# Reading a Minibinder Interface on a UspA Domain

A tyrosine in a loop of the target, a UspA domain-containing protein, meets both helices of a 67-residue minibinder. It belongs to a hydrophobic stretch of loop and helix, bordered by acidic side chains.

Target sequence: MKKLLFAIDDTEACERAAQYILDMFGKDADCTLTLIHVKPEFMLYGEAVLAAYDEIEMKEEEKAKLLTQKFSTFFTEKGINPFVVIKEGEPVEMVLEEAKDYNLLIIGSSENSFLNKIFASHQDDFIQKAPIPVLIVK

Starting binder: MSAKEKRKAELVEESRILVEKYAKEAGAIFEKIEKGPTDELYKELRDAYAKFKADFKKIKREFKAAQ

In silico complex, binder last:
Amino acid sequence: MKKLLFAIDDTEACERAAQYILDMFGKDADCTLTLIHVKPEFMLYGEAVLAAYDEIEMKEEEKAKLLTQKFSTFFTEKGINPFVVIKEGEPVEMVLEEAKDYNLLIIGSSENSFLNKIFASHQDDFIQKAPIPVLIVK
Amino acid sequence: MSAKEKRKAELVEESRILVEKYAKEAGAIFEKIEKGPTDELYKELRDAYAKFKADFKKIKREFKAAQ
């Protein structure tokens, strides 16, 4: 069983990556697909944040739900039923931890993608740290 | 400044201190993970974040009560 892990975000590169997964693996009955989204850590403070905390948290939850529904619907409409994993924490470390139970990690490449979170976190040795092969889709 | 306004200002400062404390703690755990990731270190990271969120929610609840 080939276990694919797809780190999703709300970018066009991620939409192209979803299409690529469908094209390359969509007819492989020996593949499973898991979508992962990591909600960013809540690291805000201040009077406005304290006053609106519940609204901020609710909006983040809704964004995660809509994002995962968008991609699960895309695959389901094409006959693929992905598993969905939603975590909260530091995005790169949470995805790397999850990836150890899979065979291939797939990510999209654009300026606002998950790949950019790797660069923003200054993880220069991401490829070396990844426990499995990583496929970056442009 | 009223007692209510003073308490609210204290809670805002407490929220800043709490965020900075977590950032420092998480950074130390990340450094250990870079040297050798283990399931125990990832759990340490998750537990640190969970405690931070719980403490922040306590500040938030008190802030709402002071409004």

All structures and binding outcomes here are computational estimates, and none has been measured. The tyrosine is target Y45. Each round makes one mutation in the baseline, the best binder so far.

## Round 1: F52→Y

F52→Y, in binder helix 2, is expected to help and enters the baseline. The phenylalanine only grazes target F42, whereas tyrosine packs against F42 and M43 and hydrogen-bonds to the F42 backbone. The added hydroxyl probably anchors the ring to this loop.

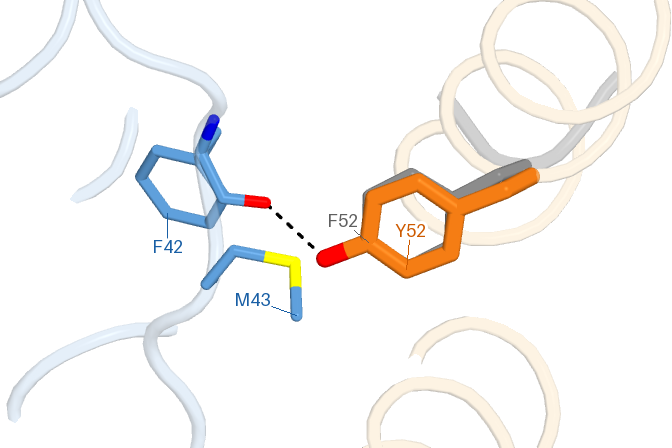
F52→Y beside target F42 and M43, with the old side chain gray, the new one orange and target residues blue. The close-ups each come from a single predicted structure, whose polar contacts are dashed; the discussion ignores those that don't recur across predictions.

## Round 2: E34→H

No real change is predicted for E34→H in helix 1, so the baseline stands. Glutamate brushes target K129, and histidine makes similarly faint contact with E93, Q123 and K129.

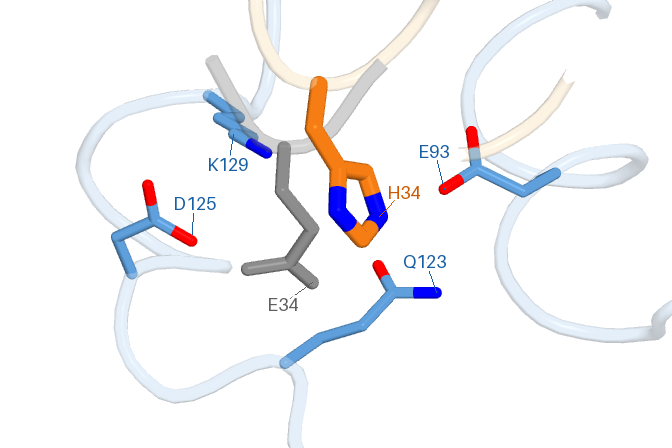
E34→H with target E93, Q123, D125 and K129.

## Round 3: F63→D

F63→D, near the end of helix 2, is expected to hurt badly and is rejected. The phenylalanine lies against target E47, L50 and A51. The variant cannot be placed reliably, so its contacts are unknown, but a carboxylate would plausibly lose that packing and repel E47.

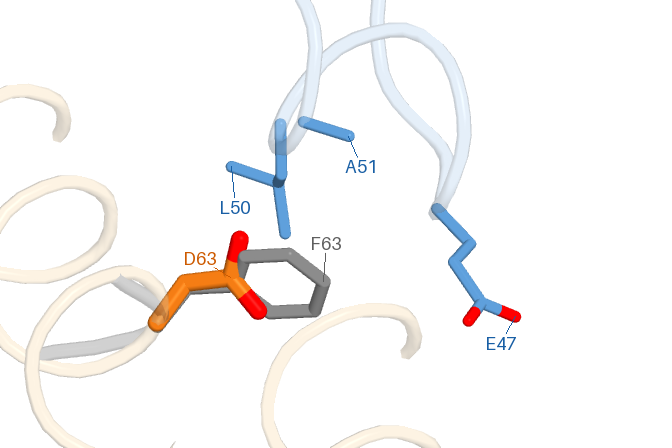
F63→D, overlaid on the earlier design's pose, with target E47, L50 and A51.

## Round 4: F30→V

The baseline takes up F30→V in helix 1, which is expected to help. Phenylalanine touches target E90 and E93, while valine keeps only E93. Binder L45 now packs against target E93, and binder R46 against target M94. The smaller residue may let helix 2 settle closer, although binder Y42 loses its hydrogen bond to E93 and binder E34 approaches that same acid.

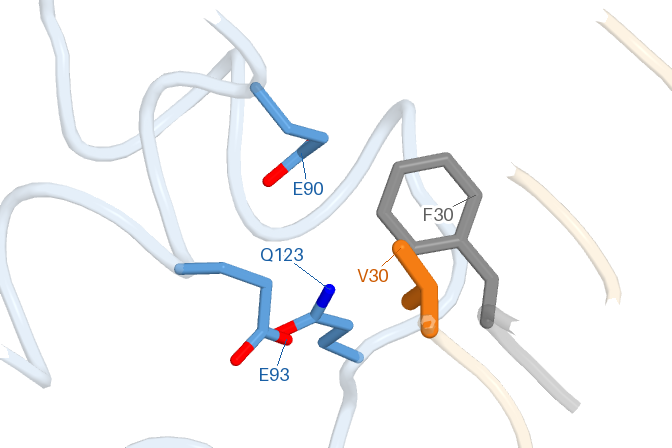
F30→V with target E90, E93 and Q123.

## Round 5: R16→W

In helix 1, R16→W is expected to hurt severely, and arginine stays. Both side chains rest on target Y45. Elsewhere, binder F56 gains target V49, but binder S15 loses target L50, and binder Y22 stops packing against target E41 and M43. The bulky indole seems to disturb the fit along the helix.

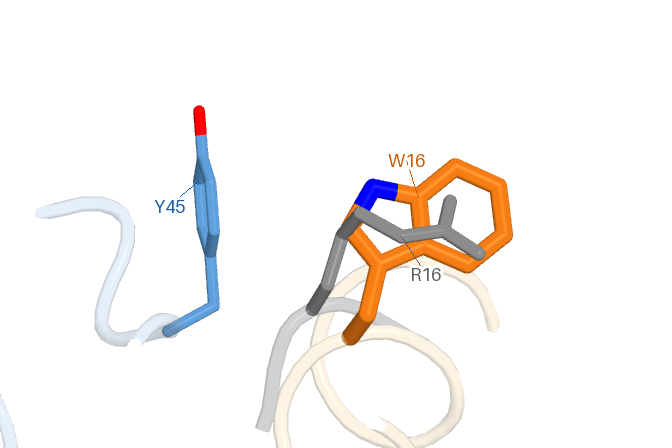
R16→W beside target Y45.

## Round 6: K60→V

K60→V in helix 2 is expected to help and is carried forward. Valine retains lysine's packing against target Y53 but gives up a salt bridge to D54. Packing also lapses between binder Y52 and target F42, and between binder F56 and target L44. These losses do not explain the gain, though a compact nonpolar group may suit Y53.

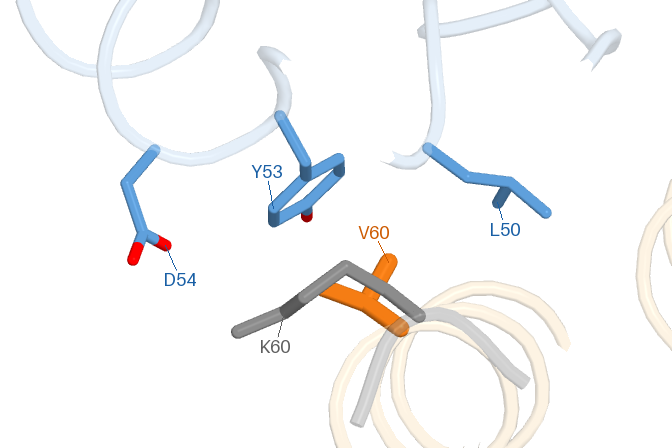
K60→V with target L50, Y53 and D54.

## Round 7: F56→I

The helix 2 mutation F56→I is expected to hurt and is dropped. Phenylalanine reaches target F42, Y45, L50 and Y53, but isoleucine reaches only Y53. Binder Y52 regains packing with target F42, and binder K57 forms a salt bridge with target E57, apparently too little to replace a ring spanning loop and helix.

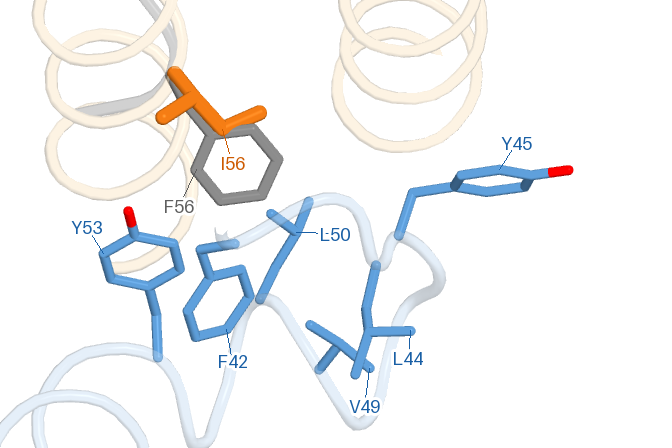
F56→I among target F42, L44, Y45, V49, L50 and Y53.

## Round 8: K53→N

Making K53→N in helix 2 is expected to hurt, so lysine remains. Its salt bridges to target E57 and E88 give way to a glancing contact with Y53. Asparagine presumably lacks both the charge and the reach for these acids.

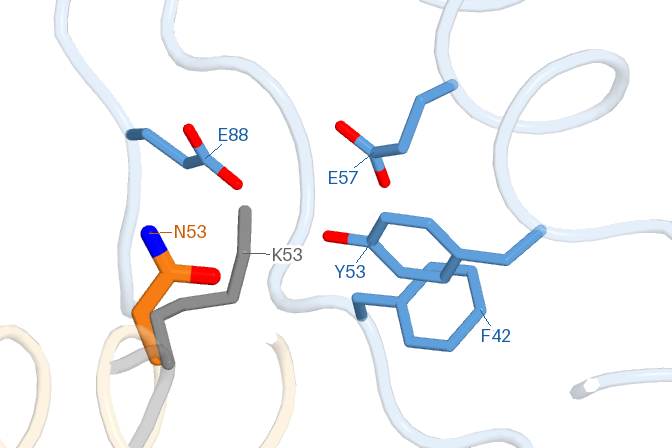
K53→N with target F42, Y53, E57 and E88.

## Round 9: E34→D

E34→D leaves predicted binding about level and is not adopted. Like glutamate, aspartate sits near target E93. It adds a salt bridge to K129 but also approaches the negative D125, so attraction and repulsion may cancel.

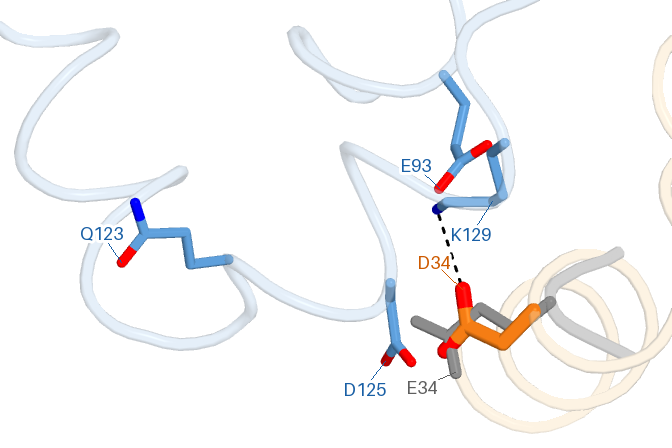
E34→D with target E93, Q123, D125 and K129.

## Round 10: V60→Y

Relative to the baseline, V60→Y is expected to hurt, and valine is retained. Tyrosine keeps the contact with target Y53, adds packing against L50 and D54, and hydrogen-bonds to D54. The richer contacts do not account for the result; perhaps fitting a large side chain here carries a cost.

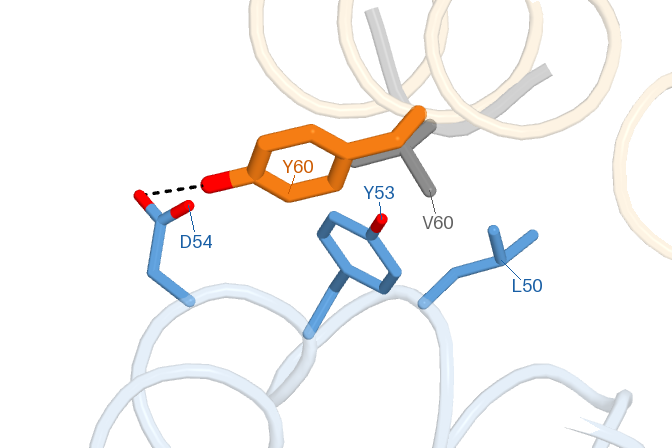
V60→Y with target L50, Y53 and D54.

## Round 11: K35→D

The charge reversal K35→D in helix 1 is expected to be neutral, leaving the baseline unchanged. Neither residue has a lasting contact with the target, which likely explains the tolerance. Binder Y52 recovers packing against target F42 without evident benefit.

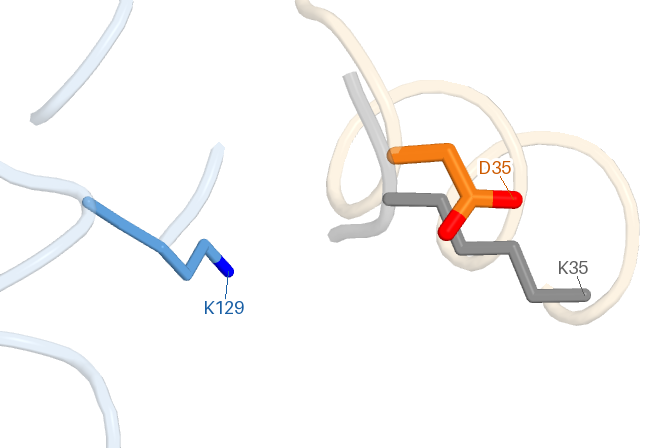
K35→D and target K129.

## Round 12: Y49→K

Y49→K, in helix 2, is expected to hurt and is set aside. Tyrosine packs against target E41 and E88 and hydrogen-bonds to E88 and the F42 backbone. Lysine manages only a hydrogen bond to the E88 backbone. Binder Y52 gains target M43, but binder Y42 loses target E93 and binder K53 its bridge to target E57. Even among acids, positive charge seems a poor substitute for this ring and hydroxyl.

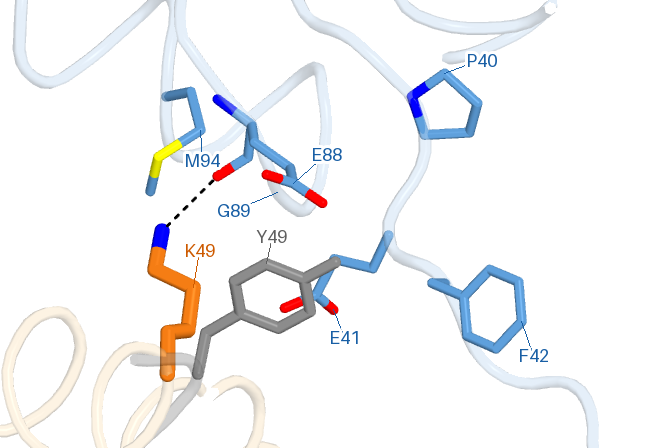
Y49→K with target P40, E41, F42, E88, G89 and M94.

## Round 13: L11→I

L11→I in helix 1 is expected neither to help nor to hurt, so leucine stays. Both isomers merely skim target L50, probably too lightly for branching to matter.

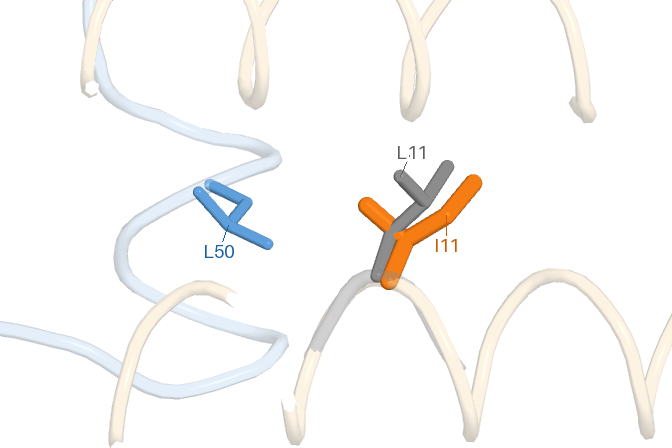
L11→I beside target L50.

## Round 14: Y42→R

Little difference is expected from Y42→R in binder helix 2, and it is not kept. Tyrosine packs against target E93 and E97; arginine preserves the E97 contact and forms a salt bridge with E93. Binder I33 replaces V30 against target E93, binder E34 is no longer close to that acid, and binder L45 gains target E90. The rearrangement looks like an even trade.

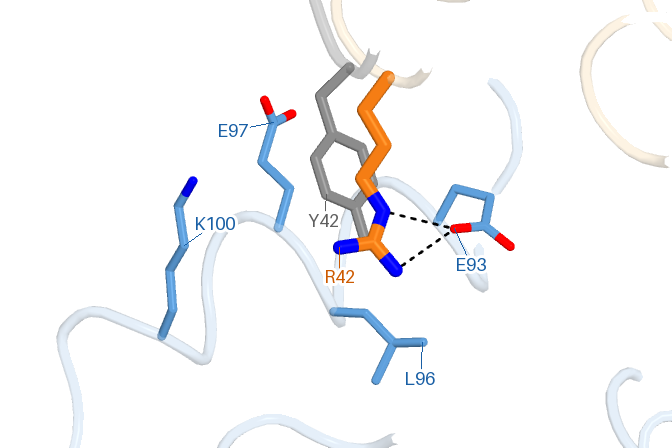
Y42→R with target E93, L96, E97 and K100.

## Round 15: Y22→D

The helix 1 mutation Y22→D is expected to hurt and is discarded. Tyrosine hydrogen-bonds to target E41 and lies against E41 and M43, whereas aspartate only places a negative charge near E41. Lost packing and repulsion probably outweigh new contacts from binder V30 and L45 to target E90, and from binder Y52 to target M43.

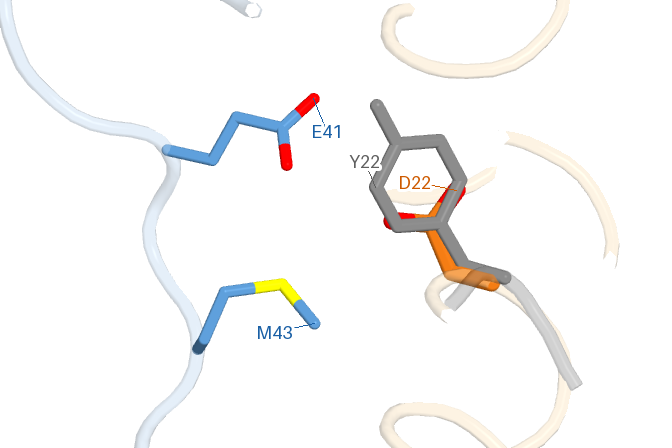
Y22→D beside target E41 and M43.

## Round 16: E34→T

With E34→T, predicted binding holds steady, and the baseline keeps glutamate. Threonine removes the like-charge pairing with target E93, packs against D125 and hydrogen-bonds to K129. These changes look favorable, yet as with histidine and aspartate, the position appears to contribute little.

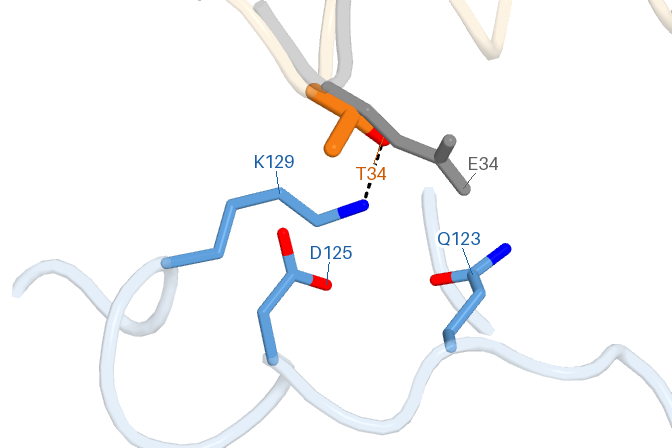
E34→T with target Q123, D125 and K129.

## The final design: F30→V + F52→Y + K60→V

The best design is the baseline from round 6. Together, F30→V + F52→Y + K60→V are expected to help greatly relative to the start, and the interface is predicted with confidence.

Final binder: MSAKEKRKAELVEESRILVEKYAKEAGAIVEKIEKGPTDELYKELRDAYAKYKADFKKIVREFKAAQ

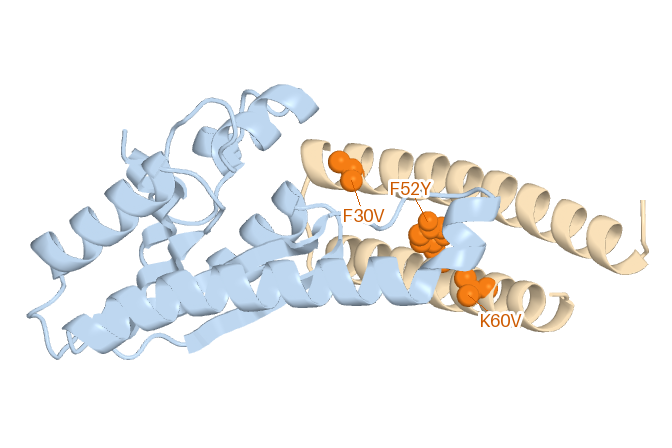
The final complex, with the target pale blue, the binder pale orange and the side chains of F30→V + F52→Y + K60→V as orange spheres.

## What this target wants from a binder

The predictions favor aromatic rings along the target's hydrophobic loop and helix. Binder F56 spans target F42, Y45, L50 and Y53, while binder F63 covers target E47, L50 and A51. Where the loop offers hydrogen bonds, tyrosine is favored: binder Y22 engages target E41, and binder Y49 and Y52 engage the backbone of target F42. A long, positive side chain at binder position 53 suits target E57 and E88.

Compact valines fare best among the residues tried at binder positions 30 and 60, and arginine is much preferred to tryptophan at 16. Positions 11, 34, 35 and 42 tolerate the substitutions tested.

The predictions argue against replacing the rings at 22, 49, 56 and 63, against putting acids in their place next to target E41 or E47, and against adding bulk at 16 or 60. An extra hydrogen bond or salt bridge does not by itself improve predicted binding, so each side chain is best judged together with its effect on its neighbors.